# Mutating a nanobody against Ave

The target is Ave, from Flustrina: MDSNQKRKSKLKPLHLWSVDDVLHWLRKHIGEGYYIAYGNTFKEHAITGRTLKRLNESGLIRMGMKNRQHRVDLLAKISVLKIKSDVVELQSVVPTSSSTST

The starting nanobody, numbered sequentially along its chain, is: QVKLEESGGGSVQTGGSLRLTCAASGRIGDNYVLGWFRQAPGKEREFVSGILWSDGNKGYADSVKGRFTISRDNAKNTVDLQMNSLKPEDTAIYYCAAISLGARYSGDGQVAYWGQGTQVTVSS

Here is the predicted structure of the unmutated complex.
């Protein structure tokens, strides 16, 4: 089952995600191991959806993700999340071509 | 293949300390978290603390943060949980687990190994 059963909370724009929304995504979509290893780190650094959108490899290093493969894997999954968020945003503006963006 | 064996459980009074050790037999890969979960009677198993095997990055459940410290010794293939300022609410069976982070593929399938558990009892 994908996340359409939580459409309201899961389909909201990424930049509006709370830290708890990010932690839920990390646990559910990345995996329990990543959540155990890095969940507290994300919480301590107050990683909101807005912050998640701007994370890059140097940001992850500063947060304490020393393993390069983990950083690469996580950034790839963040990229997928950003694409999903962009699709949701396009669906909300297609009828009127609003220039409001995430 | 990883086999896990917990030790160090026992009974202590409120405010006391215990140190749990999880010994792993077999090779632990760079993409594993070793950690502790606990289950009190009638409750669901809950995360306590975990440490990334490769670099020591660690996490704690909110209920134990500041009181528990996790550490690893890669040479001995062990993970320790130092439990200070224990409360009756910490009473549970504590399980060691090794959970693969696994890149893209094993994130769904999660390879996990569990120990048999060790009892911790904190009396008032």
């Amino acid at each position: 089952m994908d996340s359409n059963q939580k459409r309201k909370s899961k389909l909201k724009p990424l930049h509006l995600w709370s830290v708890d929304d990010v932690l839920h995504w990390l646990r559910k979509h990345i995996g329990e191991g990543y959540y155990i290893a890095y969940g507290n780190t994300f919480k301590e650094h107050a990683i909101t959806g807005r912050t998640l959108k701007r994370l890059n490899e140097s940001g992850l290093i500063r947060m304490g993700m020393k393993n390069r493969q983990h950083r690469v894997d996580l950034l790839a999954k963040i990229s997928v999340l950003k694409i999903k968020s962009d699709v949701v945003e396009l669906q909300s503006v297609v009828p009127t071509s609003s220039s409001t963006s995430t | 293949q990883v086999k896990l064996e917990e030790s160090g459980g026992g009974s202590v009074q409120t405010g006391g300390s215990l140190r749990l050790t999880c010994a792993a037999s077999g090779r632990i890969g760079d993409n594993y978290v070793l950690g502790w979960f606990r289950q009190a009677p009638g409750k669901e198993r809950e995360f306590v603390s975990g440490i990334l095997w490769s670099d020591g990055n660690k996490g704690y459940a909110d209920s134990v943060k500041g009181r528990f410290t996790i550490s690893r010794d890669n040479a001995k293939n062990t993970v320790d949980l130092q439990m200070n300022s224990l409360k009756p609410e910490d009473t549970a069976i504590y399980y060691c687990a090794a959970i693969s982070l696994g890149a893209r593929y094993s994130g769904d399938g999660q390879v996990a190994y569990w120990g048999q558990g060790t009892q911790v009892t904190v009396s008032s």

All structures and binding outcomes here are computational predictions, not measurements.

## 1. Gly102→Pro

Gly102→Pro, in the binder's CDR3, is predicted to be beneficial and becomes the incumbent, the design to beat. Glycine has no stable contact, and proline only grazes target Tyr34. Binder Gln110 gains a hydrogen bond to the backbone of target Glu32, while binder Val33 leaves target Gly33. Proline restricts backbone motion, so it may help by shaping the loop.

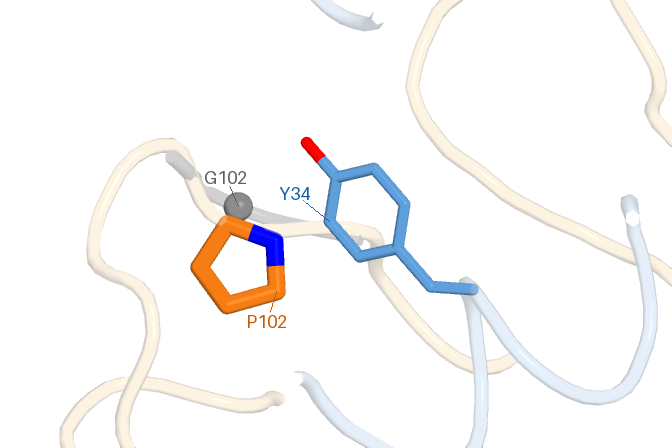
Gly102→Pro beside target Tyr34, with the old residue gray, the new one orange and the target's residues blue. In every panel, a dashed line is a polar contact in that particular model; some don't hold up in repeat predictions, and the text doesn't count them.

## 2. Leu101→Val

With Leu101→Val in CDR3, the variant is a poorer predicted binder, so leucine stays. Both side chains rest against target Gly33, Tyr34 and His70, but binder Gln110 loses its bond to target Glu32. The shorter, β-branched valine may seat the loop differently.

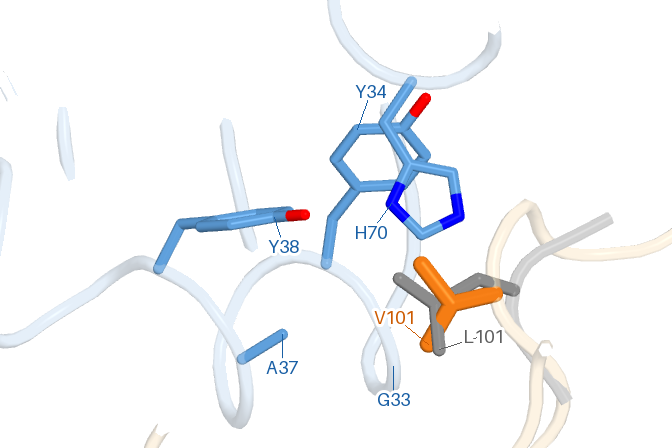
Leu101→Val with target Gly33, Tyr34, Ala37, Tyr38 and His70.

## 3. Leu101→Phe

Leu101→Phe is expected to give a weaker binder and is dropped. Phenylalanine keeps leucine's partners, reaches target Tyr38 and adds a backbone hydrogen bond to target His70. Yet binder Gln110 again loses its bond to target Glu32, suggesting that the ring fits at a cost to the rest of CDR3.

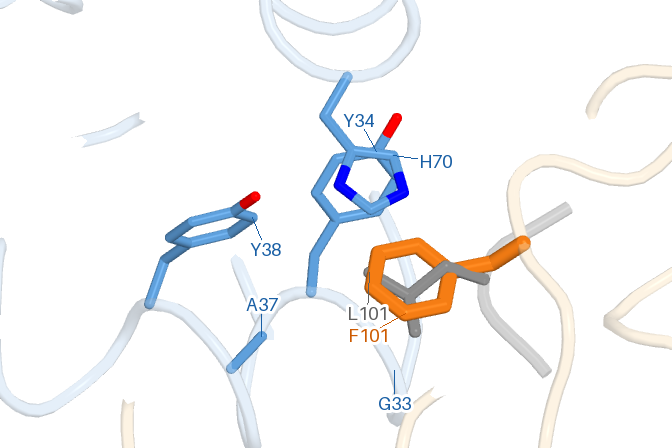
Leu101→Phe with target Gly33, Tyr34, Ala37, Tyr38 and His70.

## 4. Arg104→Phe

Arg104→Phe, also in CDR3, makes a better predicted binder and is carried forward. Arginine has no lasting partner, whereas phenylalanine lies against target Asp73, Ala76, Lys77 and Val80 and hydrogen-bonds to Asp73 through its backbone. Alanine, valine and the hydrocarbon stem of lysine plausibly give the ring a nonpolar bed on this helix. Elsewhere, binder Phe47 gains target Tyr35, and binder Leu52 loses target Tyr38.

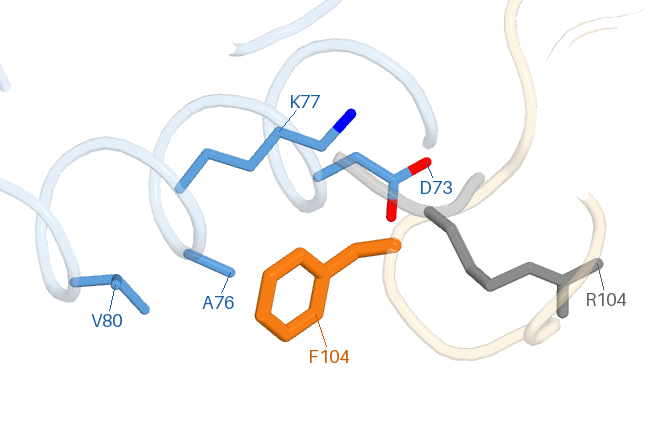
Arg104→Phe with target Asp73, Ala76, Lys77 and Val80.

## 5. Phe104→Asn

Phe104→Asn is predicted to be strongly deleterious, and phenylalanine remains. The variant cannot be placed reliably on the target, so its contacts are unknown. A small polar amide is probably a poor substitute for a ring covering the helix from target Asp73 to Val80.

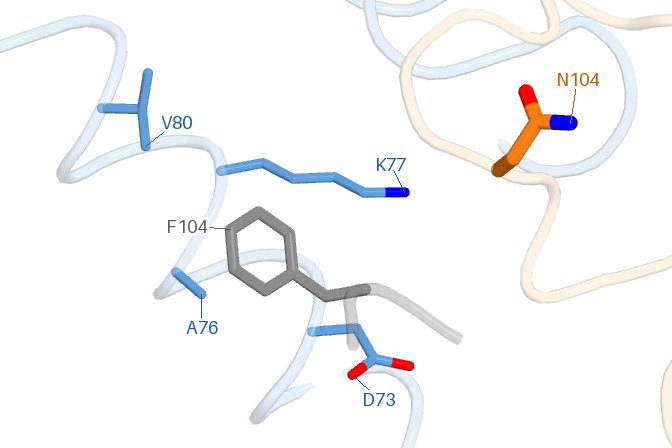
Phe104→Asn, laid onto the earlier design's pose, with target Asp73, Ala76, Lys77 and Val80.

## 6. Gly59→Ser

In CDR2, Gly59→Ser yields a poorer predicted binder and is set aside. Glycine skims target Ile36 and Asn40, while serine hydrogen-bonds to the Ile36 backbone. The contacts do not explain the decline, though burying a hydroxyl may cost more than its bond returns.

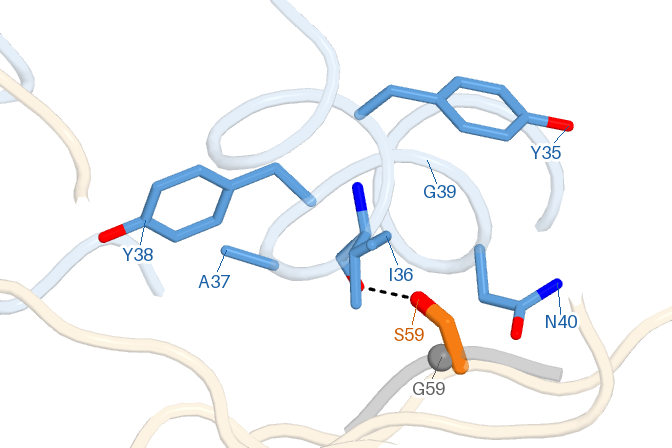
Gly59→Ser beside the target stretch from Tyr35 to Asn40.

## 7. Leu101→Pro

The Leu101→Pro variant is expected to be a much weaker binder and is discarded. No dependable binding pose emerges. Proline lacks leucine's reach toward target Gly33, Tyr34 and His70, and placing it directly before binder Pro102 may also overconstrain the loop.

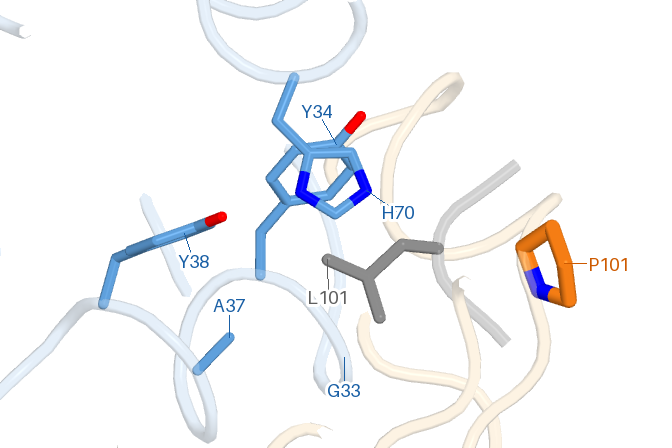
Leu101→Pro, laid onto the earlier design's pose, with target Gly33, Tyr34, Ala37, Tyr38 and His70.

## 8. Asn57→Gly

Asn57→Gly, in CDR2, is predicted to be highly deleterious, leaving the incumbent in place. Asparagine hydrogen-bonds to the backbone of target Ala37, whereas glycine holds no contact. Binder Phe47 also loses target Tyr35, although binder Pro102 gains a backbone hydrogen bond to target Lys77. Removing the side chain may both empty part of the interface and loosen CDR2.

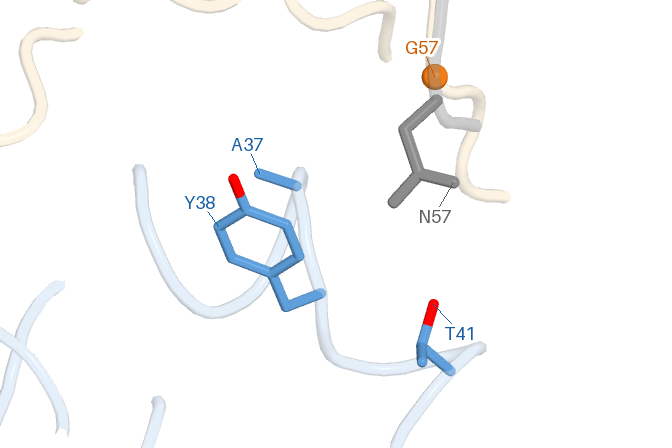
Asn57→Gly with target Ala37, Tyr38 and Thr41.

## 9. Pro102→Phe

Pro102→Phe produces a poorer predicted binder, so proline is retained. Where proline only brushes target Tyr34 and Asp73, phenylalanine presses against both, plus target Gln69 and His70. However, binder Phe104 loses its packing and hydrogen bond with Asp73, and binder Phe47 loses target Tyr35. The new ring seems to compete with the existing one.

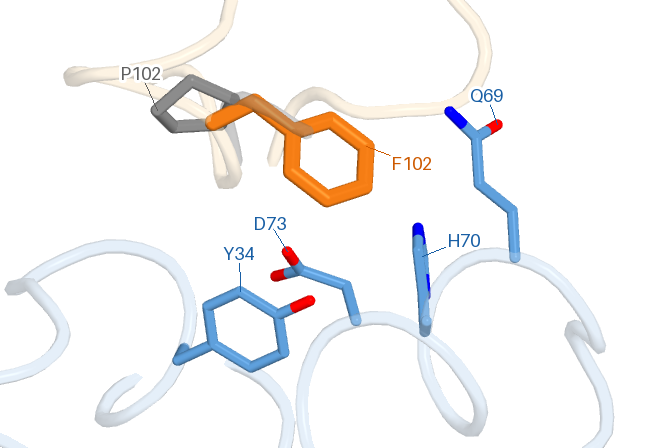
Pro102→Phe with target Tyr34, Gln69, His70 and Asp73.

## 10. Gly50→Asn

Gly50→Asn, in CDR2, is expected to make a far weaker binder and is not kept. Glycine scarcely meets target Ile36, while asparagine packs against it and hydrogen-bonds to its backbone. Binder Val33 and Leu52 gain target Gly33 and Tyr38, respectively, but framework Phe37 and Phe47 lose target Glu32 and Tyr35, and binder Asn57 loses its bond to target Ala37. The added bulk may tilt the helix away from the framework.

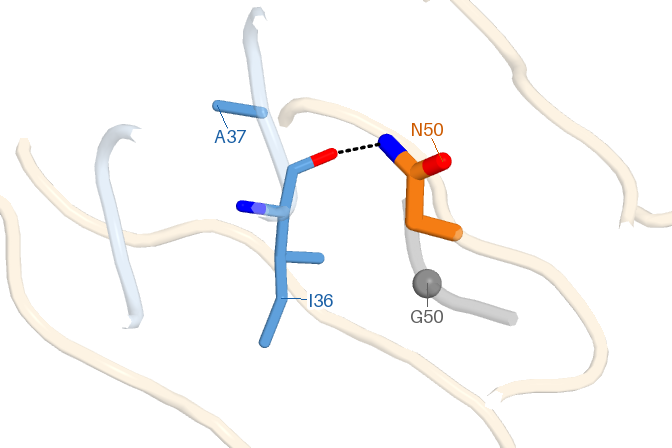
Gly50→Asn with target Ile36 and Ala37.

## 11. Pro102→Ser

The Pro102→Ser variant is a much poorer predicted binder, and proline stays. Serine gives up the light contact with target Tyr34 and Asp73. Binder Phe104 loses its bond to Asp73 and its packing on target Ala76, and binder Gln110 loses its bond to the backbone of target Gly33. Proline outperforms glycine, phenylalanine and serine here, consistent with a role in positioning the rest of CDR3.

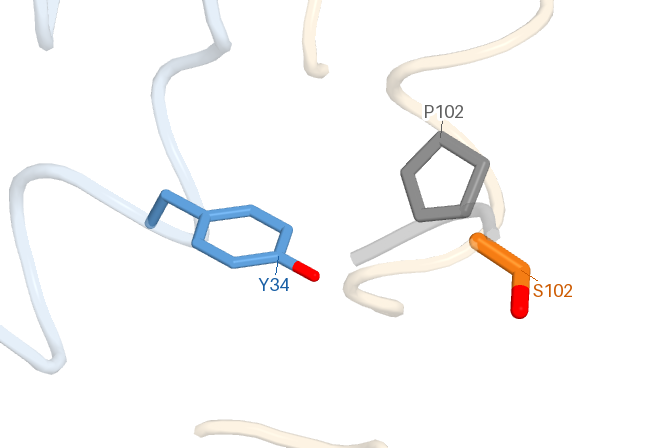
Pro102→Ser beside target Tyr34.

## 12. Ala103→His

Ala103→His, in CDR3, is predicted to be neutral, so the incumbent keeps alanine. A glancing contact with target Asp73 gives way to packing against target Gln69. There appears to be room for a larger side chain, but little reward for this one.

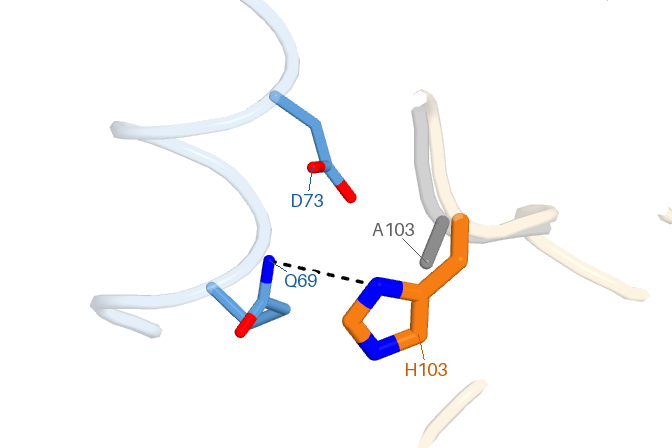
Ala103→His with target Gln69 and Asp73.

## 13. Asp55→Glu

Asp55→Glu, in CDR2, is expected to give a stronger binder and becomes the incumbent. Aspartate rests against target Lys66, while the longer glutamate rests against neighboring Asn67 in the same loop. Binder Asn57 loses its bond to target Ala37, which is evidently dispensable in this setting. The extra reach may suit the loop while preserving negative charge near Lys66, though no salt bridge is seen.

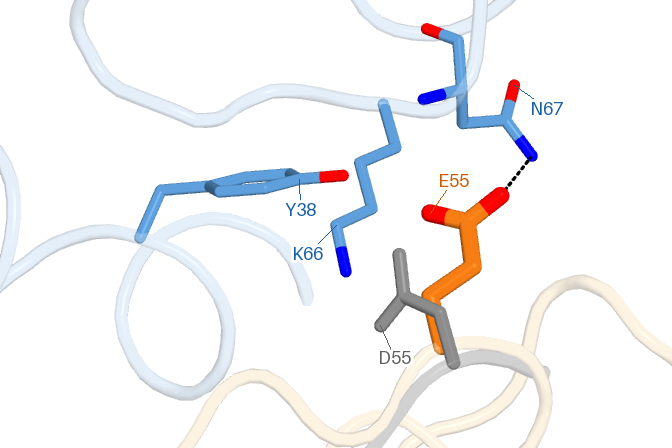
Asp55→Glu with target Tyr38, Lys66 and Asn67.

## 14. Glu55→Lys

Glu55→Lys is predicted to be severely deleterious and is rejected. Glutamate lies against target Asn67, but the lysine variant has no trustworthy pose to inspect. Repulsion from target Lys66 is a plausible consequence of reversing the charge.

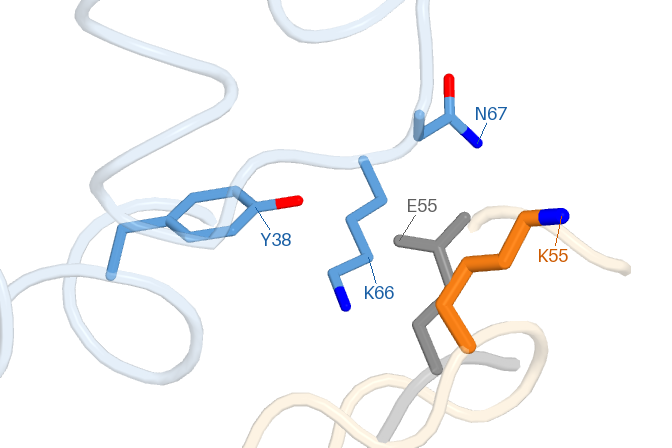
Glu55→Lys with target Tyr38, Lys66 and Asn67.

## 15. Leu101→Val

Leu101→Val, now in a binder carrying Phe104 and Glu55, gives a far poorer predicted binder, so leucine remains. Valine again keeps target Gly33, Tyr34 and His70, and binder Asn31 gains a hydrogen bond to target Asn67. But binder Ile99 loses target Glu32, and binder Phe104 loses target Ala76 and Lys77. The larger penalty may arise because a shifted CDR3 now has more to lose.

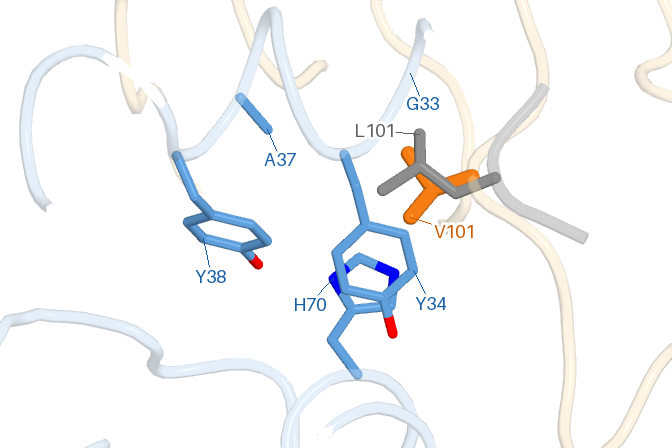
Leu101→Val in the updated binder, with target Gly33, Tyr34, Ala37, Tyr38 and His70.

## 16. Asp108→Gly

With Asp108→Gly in CDR3, the variant is expected to be a much weaker binder and is dropped. Aspartate has no persistent target contact, and glycine just grazes target Ile30 and Gly31. Framework Phe37 loses target Glu32 and Ile36, and framework Tyr60 loses its backbone hydrogen bond to target Asn40. Aspartate may therefore support the binding geometry indirectly, through the loop's shape.

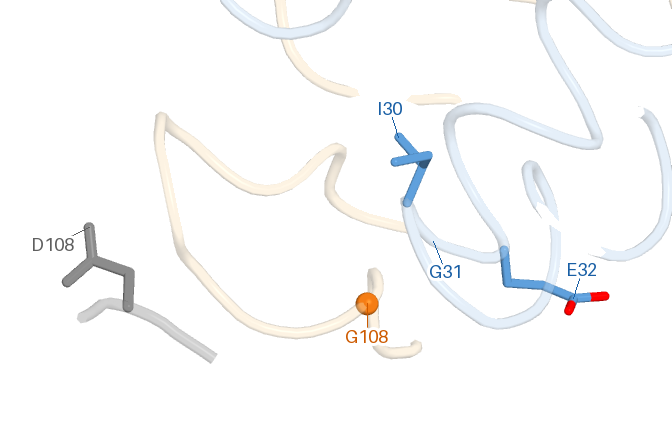
Asp108→Gly, with the old binder laid onto the new pose, near target Ile30, Gly31 and Glu32.

## 17. Glu55→Ser

Glu55→Ser is predicted to be markedly deleterious, and glutamate stays. Serine loses target Asn67 and finds no other partner, and the return of binder Asn57's bond to target Ala37 does not compensate. Together with the aspartate and lysine results, this suggests that both length and negative charge matter.

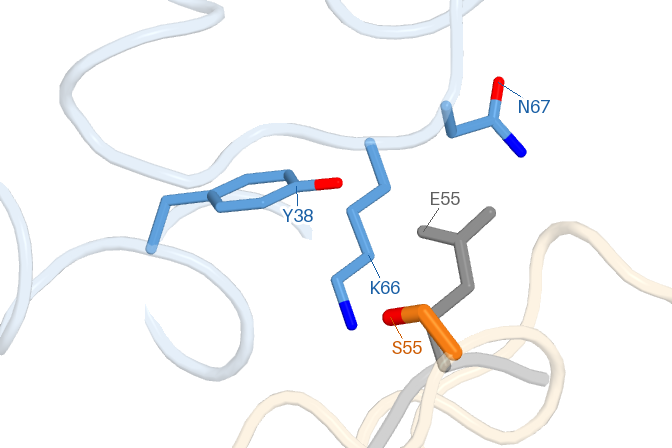
Glu55→Ser with target Tyr38, Lys66 and Asn67.

## 18. Lys58→Thr

Lys58→Thr, in CDR2, is predicted to be neutral and is not adopted. Both residues make only faint contact with target Ile36, Ala37 and Asn40. Their similar outcomes despite different size and charge suggest that this side chain contributes little.

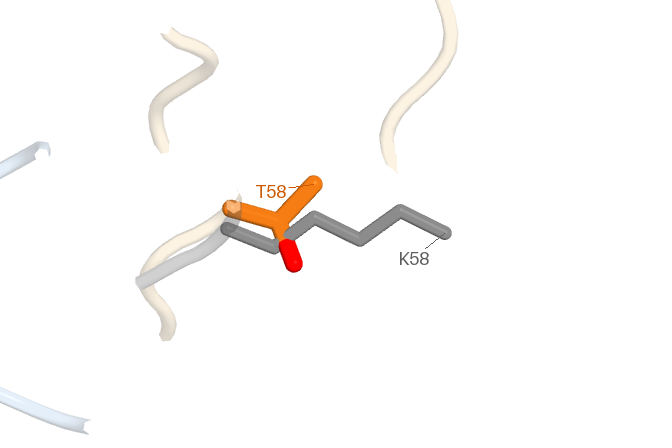
Lys58→Thr, with no target residue close enough to be drawn.

## 19. Ala103→Gly

Ala103→Gly makes a much poorer predicted binder, so alanine is kept. Alanine brushes target Asp73, and glycine brushes Asp73 and Lys77. Binder Asn57 gains packing and a hydrogen bond with target Ala37, but binder Val33 loses that residue, framework Phe37 loses target Ile36, and framework Tyr60 loses its bond to target Asn40. Since histidine is tolerated here, glycine's backbone flexibility is a likely cause.

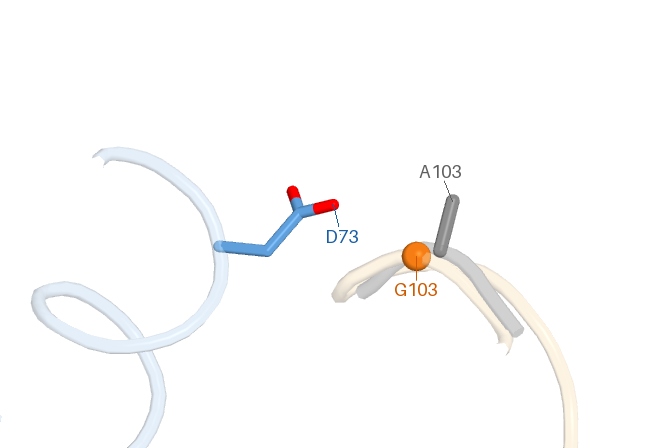
Ala103→Gly beside target Asp73.

## What the predictions favor against Ave

The best design combines Gly102→Pro, Arg104→Phe and Asp55→Glu. It is a far better predicted binder than the starting nanobody, although its modelled interface is only moderately confident.

Its sequence is: QVKLEESGGGSVQTGGSLRLTCAASGRIGDNYVLGWFRQAPGKEREFVSGILWSEGNKGYADSVKGRFTISRDNAKNTVDLQMNSLKPEDTAIYYCAAISLPAFYSGDGQVAYWGQGTQVTVSS

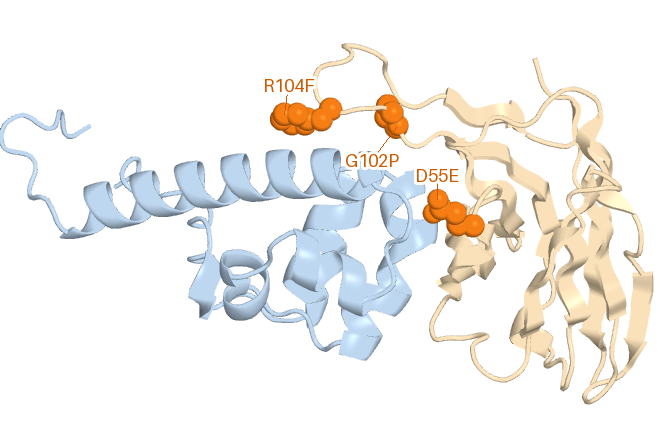
The final complex, with the target pale blue, the binder pale orange and the side chains that differ from the start as orange spheres.

The predictions favor nonpolar contact with the target's helices. Binder position 104 does best with an aromatic ring against target Asp73, Ala76 and Lys77. Position 101 prefers leucine over valine, phenylalanine or proline against target Gly33, Tyr34 and His70. Between them, Pro102 and alanine or histidine at 103 seem to hold CDR3 in shape. In CDR2, position 55 favors a long acidic side chain beside target Lys66 and Asn67, and Asn57, which ends up against target Tyr38, is preferred to glycine.

Other modelled contacts come from positions never mutated, so their preferences are untested. Binder Val33, Phe37, Phe47, Leu52 and Ile99 cover the target helix from Glu32 to Ala37, and binder Gln110 hydrogen-bonds to its backbone. Binder Asn31 and Tyr60 hydrogen-bond to target His70 and Asn40, respectively, and binder Asp62 forms a salt bridge with target Lys43.

The predictions argue against filling the space at binder Gly50 and Gly59 with polar side chains, introducing glycine at 57, 103 or 108, and placing lysine or serine at 55. Across these variants, an added contact is a poor guide on its own, because it often comes with losses elsewhere in the interface.